The target is a DUF86 domain-containing protein from Nitrobacteraceae.

Target sequence: MRSDVSTVALSDIQHHIELAIAFSRGLTETEFKNDLRTVYAVTRCLEIISEASRRVSDDIKNRHSSIPWKQIAGSGNVYRHDYEDVAAQMIWETVHRALPALKAMVAEELARRDEQRPQ

Starting minibinder sequence: MKESEAKDIVKRFAKLLKAKDYKSFHKLVAEAQKIIDSYPPDDRNAQILQDIINLLMFWVIMEENQ

Backbone model:
């Protein structure tokens, strides 16, 4: 894969982590679970993050082998209206417990790629 | 797989994660995986449950490695 593909994928992940956090900011868990519009928006962010993670190159994934890349890639269709009340709790926990660490790794890789750019 | 069966398993996960009982979480993952594997690979609710488990393992693994 060309290096531009991974840079775009990492940027997509970063942007959508930031949106997911912003959309949930200022809400309690109970408020989030009862705010269906916000639940859908955050769910879509998680789907985009999952899909983009599949486009990240193997060399990047190998540098960050503590990140569960297989599980991230496999999580893409979490939102189901039929599971809404239980899934919303799971989505809330993901945003608050997992996305900050993933954001930190993505920021590190984007900075590394910027340093390596010619000129 | 019935939707009610999948939702019950998800509720069991939610309880364990709220309690931070990651030992029981991993046991439930193994139990749920056996159930999922008993269905055809294209079973809708089994696929949804697998996707949910992958998401939960994502953040549990991240937290356990701290």
């Amino acid at each position: 894969m060309r290096s531009d593909v991974s840079t775009v994928a990492l940027s997509d992940i970063q942007h959508h982590i930031e949106l997911a956090i912003a959309f949930s900011r200022g809400l309690t868990e109970t408020e989030f679970k009862n705010d269906l519009r916000t639940v859908y928006a955050v769910t879509r962010c998680l789907e985009i993050i999952s899909e983009a993670s599949r486009r990240v190159s193997d060399d990047i994934k190998n540098r960050h082998s503590s990140i569960p890349w297989k599980q991230i890639a496999g999580s893409g269709n979490v939102y189901r209206h039929d599971y809404e009340d239980v899934a919303a709790q799971m989505i809330w926990e993901t945003v608050h417990r997992a996305l900050p660490a993933l954001k930190a790794m993505v920021a590190e890789e984007l900075a590394r790629r910027d340093e390596q750019r010619p000129q | 797989m019935k939707e009610s069966e999948a939702k019950d398993i998800v509720k069991r996960f939610a309880k364990l994660l709220k309690a931070k009982d990651y030992k029981s979480f991993h046991k439930l993952v193994a139990e749920a995986q056996k159930i999922i594997d008993s269905y055809p690979p294209d079973d809708r609710n089994a696929q949804i449950l697998q996707d949910i488990i992958n998401l939960l393992m994502f953040w549990v693994i991240m937290e356990e490695n701290q």

All structures here are computed, and so is the direction of every change in binding; none has been checked by experiment.

## Mutant 1: E3H, D51P, E63K

Combining E3H in the binder's first helix with D51P and E63K in its third leaves predicted affinity about the same. H3 keeps the contact with target Y83 and adds D82, while P51 rests against target N77 as the aspartate did. K63 gives up a salt bridge to target R97. Gains and losses may cancel, and the starting design is kept.

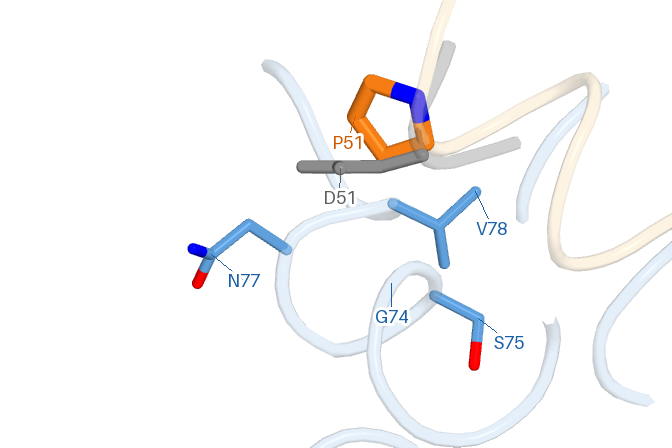
D51P, with the old side chain in gray, the new one in orange, and target G74, S75, N77 and V78 in blue. Only one of the repeated predictions is pictured each time, with dashes for its possible hydrogen bonds; the text goes by what most predictions agree on, which may be fewer bonds.

## Mutant 2: R44D, F58Y

R44D and F58Y, both in helix 3, bring a predicted loss and are dropped. Beforehand, R44 only grazes target D82, whereas F58 sits against target I72, T94 and A98. A tyrosine hydroxyl could be costly in that largely nonpolar patch, but the mutant cannot be placed reliably on the target, so there are no new contacts to test this idea.

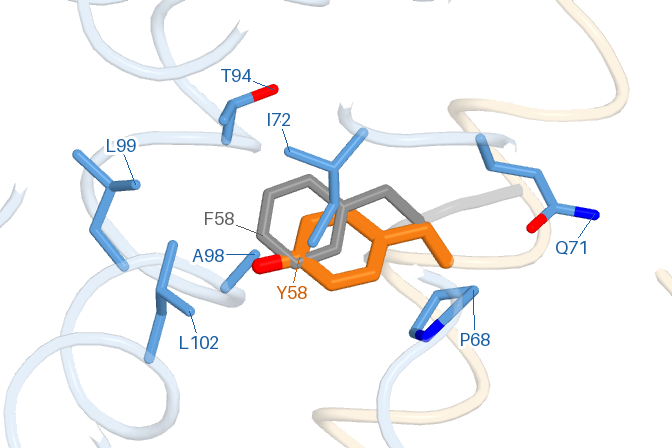
F58Y among target residues including I72, T94 and A98.

## Mutant 3: D51R

D51R, in helix 3, comes out ahead in the prediction and becomes the best design so far. The aspartate lay against target N77, while the longer arginine lies against S75. It also brings a positive charge near target R80, which would normally be unfavorable. The gain belongs to this one mutation, though the contacts do not clearly explain it.

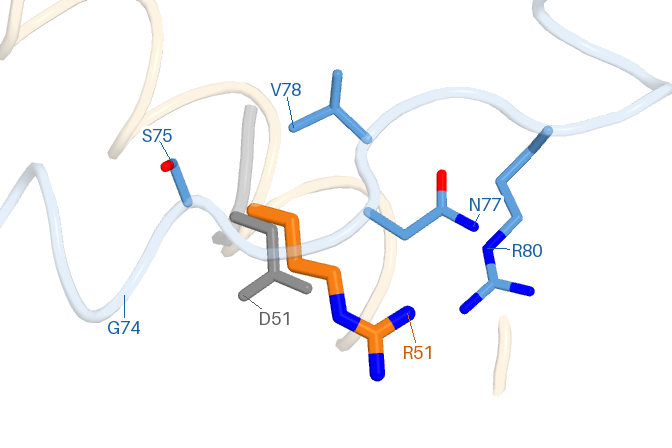
D51R beside target S75, N77 and R80.

## Mutant 4: L56K, I61T

With L56K and I61T in helix 3, the modelled interaction gets much weaker, and neither is kept. Position 56 still meets target M90 and position 61 still meets target P68, but binder W59 loses target T94. Both mutations put a charged or polar group against a nonpolar partner, which probably makes these contacts poorer even though they persist.

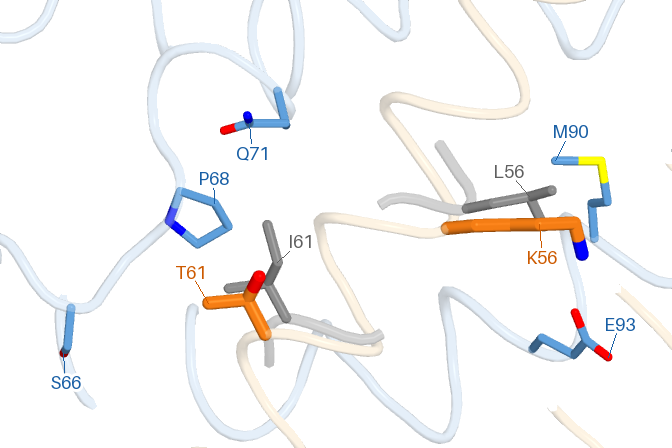
I61T and L56K with target residues including P68 and M90.

## Mutant 5: A6L, L56W, E63H

A6L in helix 1, joined by L56W and E63H in helix 3, underperforms badly in silico and is discarded. L6 stays on target Y83, and W56 reaches target V86 as well as M90, but H63 loses the salt bridge to target R97. Binder I52, N54 and W59 also lose contact with target Y83, S75 and T94, respectively. The bulky tryptophan may unseat the helix, although its effect cannot be separated from the others.

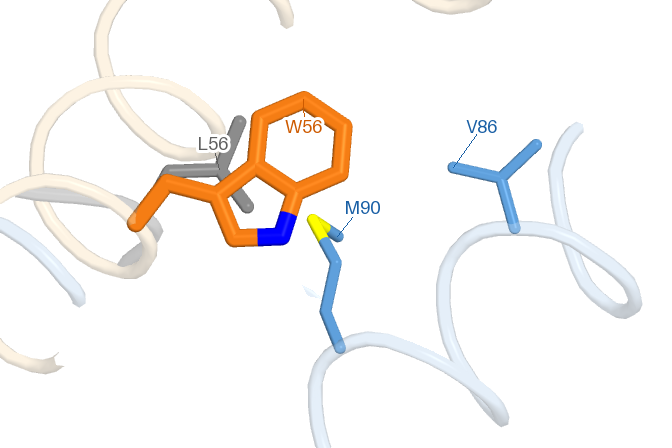
L56W next to target V86 and M90.

## Mutant 6: E3G, R51L

Pairing E3G in helix 1 with R51L in helix 3 produces a large predicted loss, so E3 and R51 stay. E3 had touched target D82 and Y83, and R51 target S75. The mutant has no dependable bound structure, leaving the cause uncertain. Glycine removes a side chain and tends to destabilize helices, while leucine lacks arginine's reach and polar tip; either could matter.

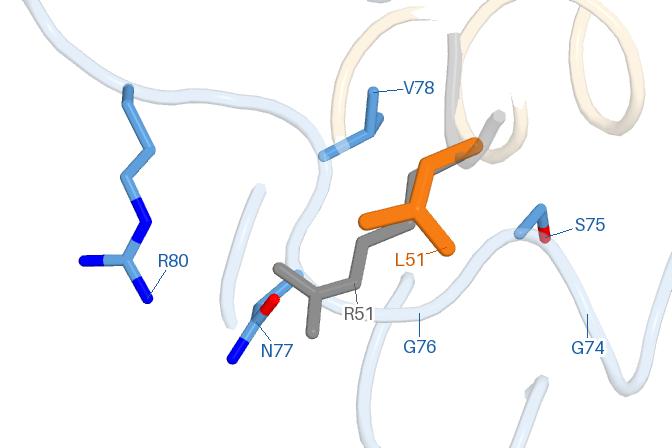
R51L near target G74 through V78 and R80.

## Mutant 7: F58L, N65H

The helix 3 mutations F58L and N65H come out far behind in the prediction and are set aside. L58 keeps target I72 and A98 and picks up P68, but no longer reaches T94 or L99. H65 only brushes target S66, whose backbone had a hydrogen bond with the asparagine. An underfilled hydrophobic pocket and the missing bond are both plausible causes.

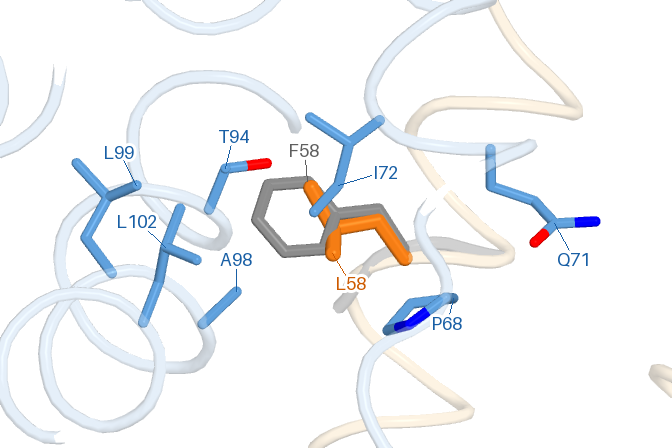
F58L with target residues including P68, I72, T94, A98 and L99.

## Mutant 8: I48E, R51Y

I48E and R51Y, both in helix 3, make little difference to predicted affinity, and the best design so far stands. E48 forms a salt bridge with target R80 but gives up the isoleucine's contact with Y83. Y51 leans on target N77 instead of S75, and binder N45 loses its hydrogen bond to target Y83. Better charge pairing may be offsetting the lost contacts.

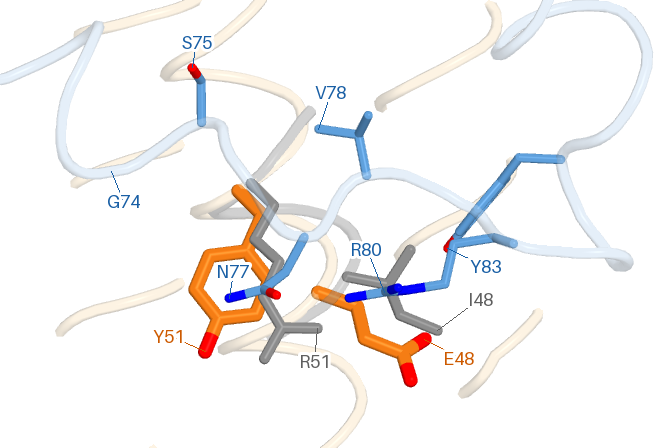
R51Y and I48E near target S75, N77, R80 and Y83.

## Mutant 9: M62F

After M62F, near the end of helix 3, predicted affinity is lower, so methionine stays. The ring touches the same target residues: I67, P68, A98 and A101. Nearby, binder W59 gains target A98, while binder N65 loses its hydrogen bond to the backbone of target S66. Flexible methionine may fit this surface in a way that a rigid ring cannot without shifting its neighbors.

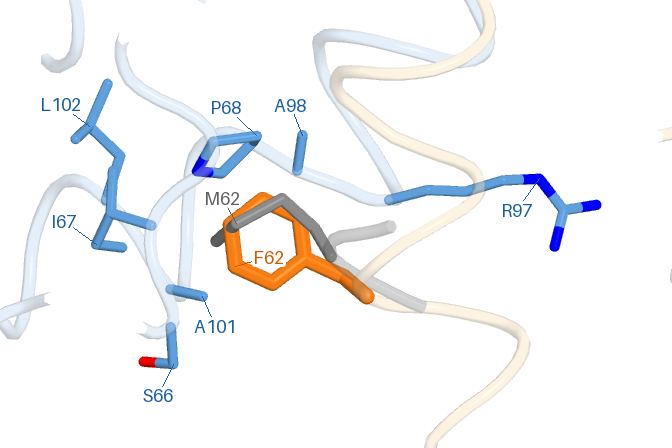
M62F with target S66, I67, P68, A98 and A101.

## Mutant 10: I52T, W59R

Together, I52T and W59R in helix 3 outperform the best design so far in silico, and both are carried forward. T52 keeps target M90 but loses Y83. R59 lies along target E93 and R97 without the tryptophan's contact to T94, and binder R51 gains a hydrogen bond to the backbone of target N77. Arginine may suit the acidic E93, but it is also close to the positive R97, so the contacts give only a partial explanation.

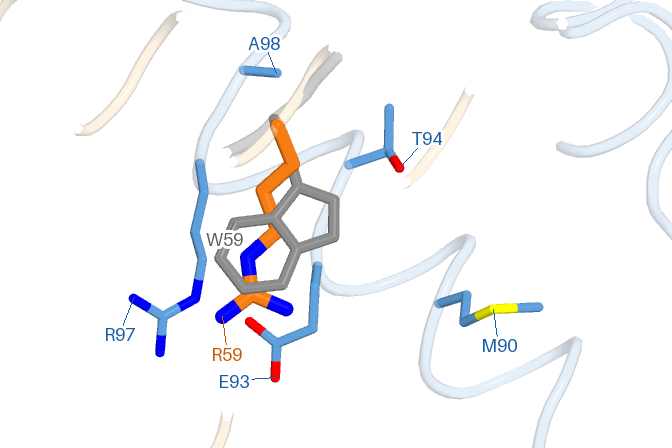
W59R beside target E93, T94 and R97.

## Mutant 11: A14L, T52I, N54D

With A14L in helix 1 and T52I and N54D in helix 3, the modelled interaction gets stronger, giving a new best design so far. L14 reaches target V86 and M90, where alanine made no lasting contact. The restored I52 touches target V78 and Y83 in addition to M90. D54 stays against target Q71, G74 and S75 but loses the hydrogen bond to the G74 backbone. Added hydrophobic packing is a likely reason for the gain, though no single mutation can be credited.

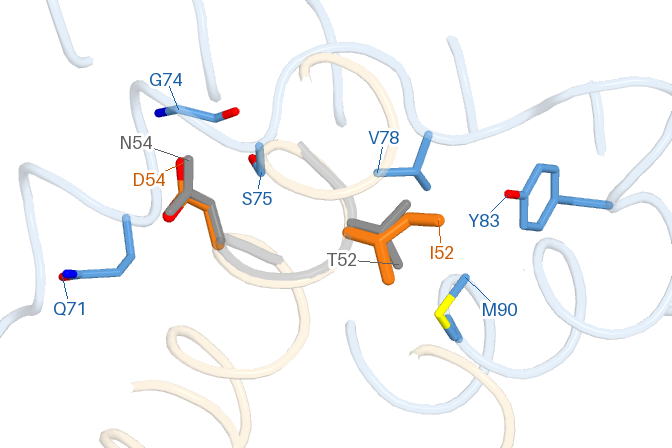
N54D and T52I with target Q71, G74, S75, V78, Y83 and M90.

## Mutant 12: I48M, R51E, F58W

I48M, R51E and F58W, all in helix 3, come out behind in the prediction and are not adopted. M48 trades target R80 for H81 while keeping Y83. E51 hydrogen-bonds to target H81 instead of the N77 backbone, and W58 adds target P68 and L102. However, binder K7, N65 and Q66 all lose hydrogen bonds to the target's backbone, suggesting that the local gains come at the expense of the wider fit.

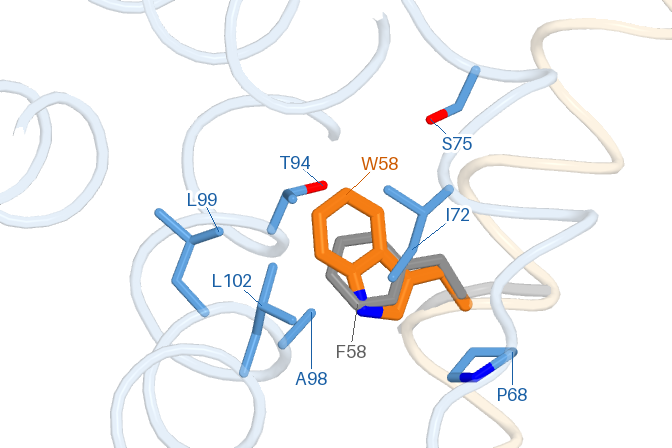
F58W among target P68, I72, T94, A98, L99 and L102.

## Mutant 13: K7R, R44G, R51L

K7R in helix 1, with R44G and R51L in helix 3, gives a predicted loss and goes no further. R7 keeps the hydrogen bond to the backbone of target D82 and adds a salt bridge to D85. Position 44 has no stable contact before or after. L51 merely skims target G74, S75, N77 and V78, and its side chain cannot bond to the N77 backbone. That loss, or a helix loosened by glycine, may outweigh the new salt bridge.

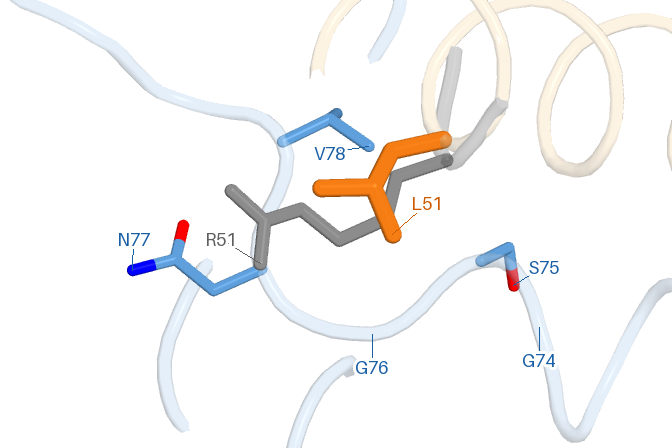
R51L alongside target G74 through V78.

## Mutant 14: A6L

On its own, A6L in helix 1 is about neutral in the prediction and is not retained. Alanine made only glancing contact with target Y83, and leucine does little more with R80 and Y83. Binder E3 gains a salt bridge to target R80, binder K7 switches its hydrogen bonding from target D82 to Y83, and binder I48 loses target Y83. The contacts rearrange without an evident net benefit.

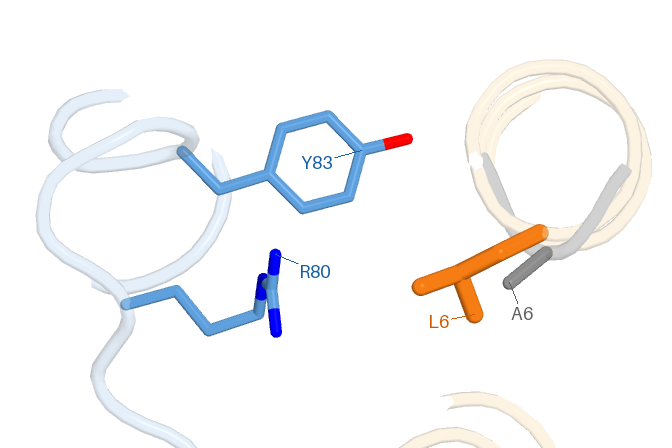
A6L near target R80 and Y83.

## Mutant 15: D54Y, F58I, I61Q

When helix 3 takes D54Y, F58I and I61Q, predicted affinity is much lower, and the mutant is discarded. Y54 keeps the aspartate's partners, and Q61 stays on target P68 while adding a hydrogen bond to the S66 backbone. I58 touches target P68, Q71 and I72 but loses T94, A98 and L99. As with leucine earlier, a smaller side chain at 58 may fail to span the pocket, though both were tested alongside other mutations.

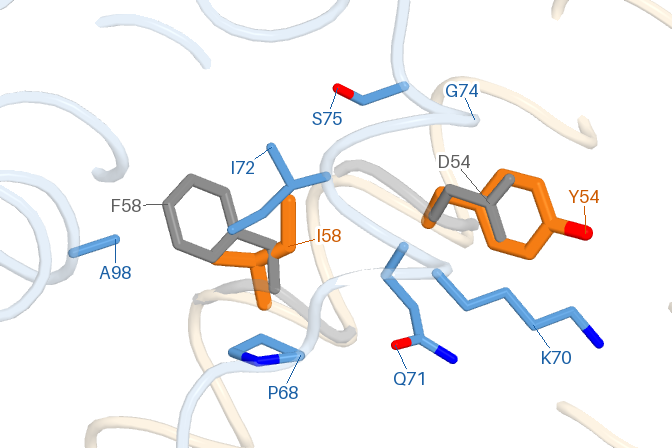
F58I and D54Y with target P68, Q71, I72, G74, S75 and A98.

## Mutant 16: I52A, F58W, E63R

The helix 3 combination of I52A, F58W and E63R underperforms by a wide margin in silico and is dropped. A52 retains target M90 but cannot reach V78 or Y83. W58 again adds target P68 and L102, while R63 loses both the packing and the salt bridge with target R97. The gap at 52 and the reversed charge at 63 are likely liabilities, and the larger ring may contribute too.

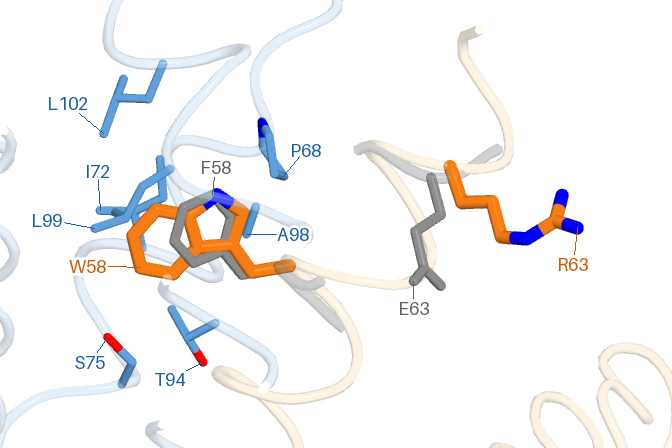
F58W and E63R, shown with target residues including I72, T94, A98 and L102.

## Mutant 17: I52D, R59W

I52D and R59W, in helix 3, lead to a large predicted loss, and neither is carried forward. D52 keeps only target M90, losing V78 and Y83. W59 still meets target E93 and R97 and adds A98. Since earlier leading designs carried this tryptophan, suspicion falls mainly on the aspartate, which places a charge against a hydrophobic surface.

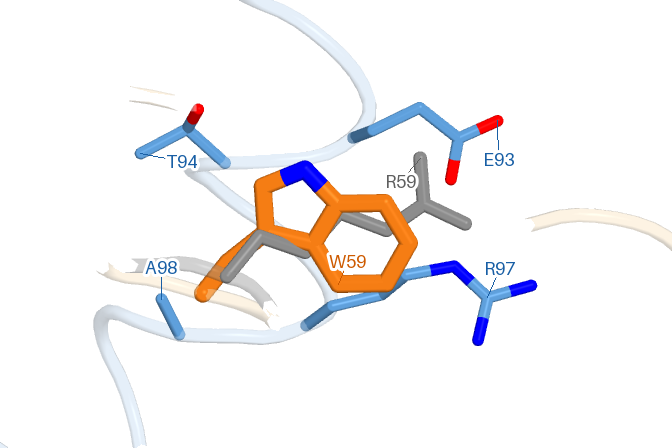
R59W beside target E93, T94, R97 and A98.

## Mutant 18: H26F

H26F, in helix 2, leaves the modelled interaction about as strong as before, so the best design so far is unchanged. Neither side chain makes lasting contact with the target, which probably explains the indifference. A new contact between binder Q66 and target A101 brings no clear benefit.

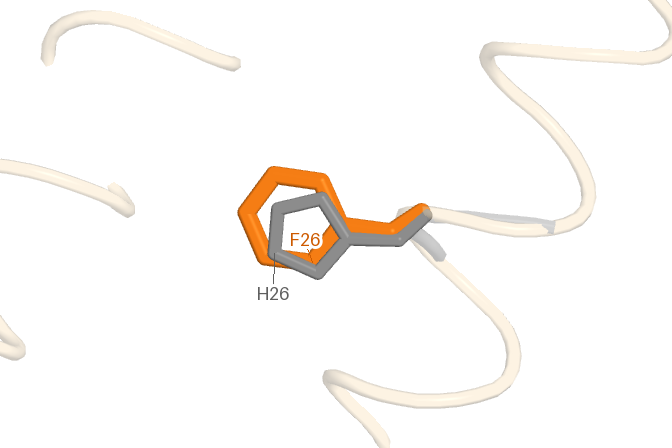
H26F, with no target residue close enough to be drawn.

## Mutant 19: A6L, V10L

A6L and V10L, a turn apart in helix 1, yield a predicted gain, and both are kept. L6 again only grazes target R80 and Y83, and L10 rests on target Y83 as valine did. Target R80 gains a salt bridge with binder E3 and a hydrogen bond with binder N45, and is no longer close to binder R51. Binder I48 gains target V78, while binder K7 and L14 lose packing against target Y83 and M90, respectively. Because A6L alone was neutral, V10L appears to make the difference, by itself or with L6, perhaps by adjusting how the helix meets the target's loop.

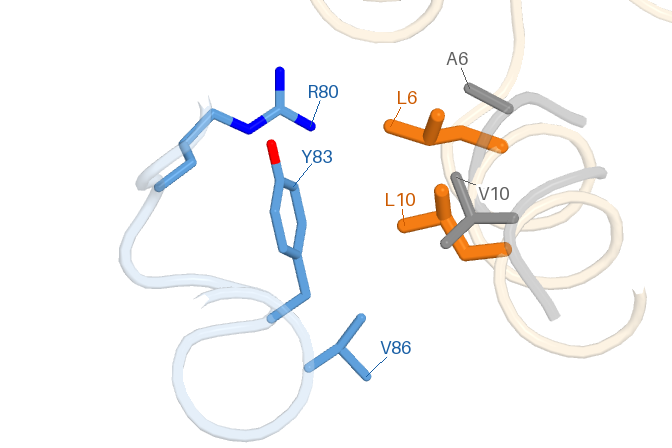
V10L and A6L near target R80, Y83 and V86.

## The final design and what the target wants

Mutant 19 is the best design overall and comes out far ahead of the start in the prediction, with a confidently modelled interface. It carries A6L, V10L, A14L, D51R, N54D and W59R.

Final sequence: MKESELKDILKRFLKLLKAKDYKSFHKLVAEAQKIIDSYPPDDRNAQILQRIIDLLMFRVIMEENQ

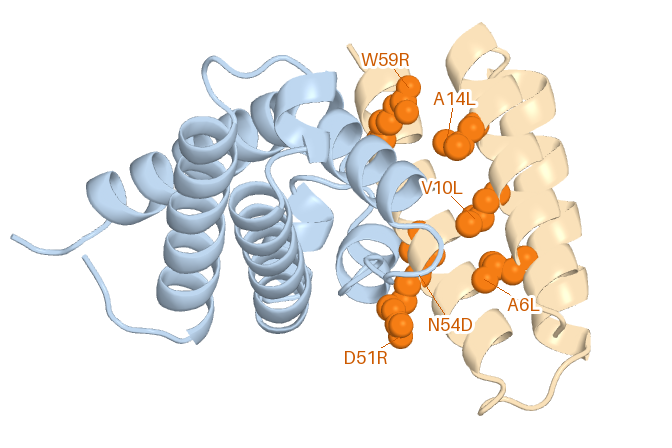
The final complex, with the target in pale blue, the binder in pale orange, and side chains that differ from the start as orange spheres.

The predictions favor a binder whose third helix presents a well-fitted hydrophobic face. Phenylalanine at 58 spans the pocket around target I72, T94, A98 and L99, and flexible methionine at 62 covers target I67, P68 and A101. Binder I52, L55 and L56 together cover target V78, Y83 and M90, with binder I61 on target P68. From helix 1, leucines at 10 and 14 extend this face to target Y83 and V86.

Around that core, the favored designs have polar side chains with specific partners: arginine at 51 for the backbone of target N77, arginine at 59 beside target E93, glutamates at 3 and 63 for target R80 and R97, and asparagines at 45 and 65 for target R80 and the S66 backbone.

The predictions argue against phenylalanine at 62 and, less directly because the mutations came in groups, against replacing F58, putting alanine or aspartate at 52, adding charge or bulk at 56, making 61 polar, using leucine at 51, or giving up the acid at 63.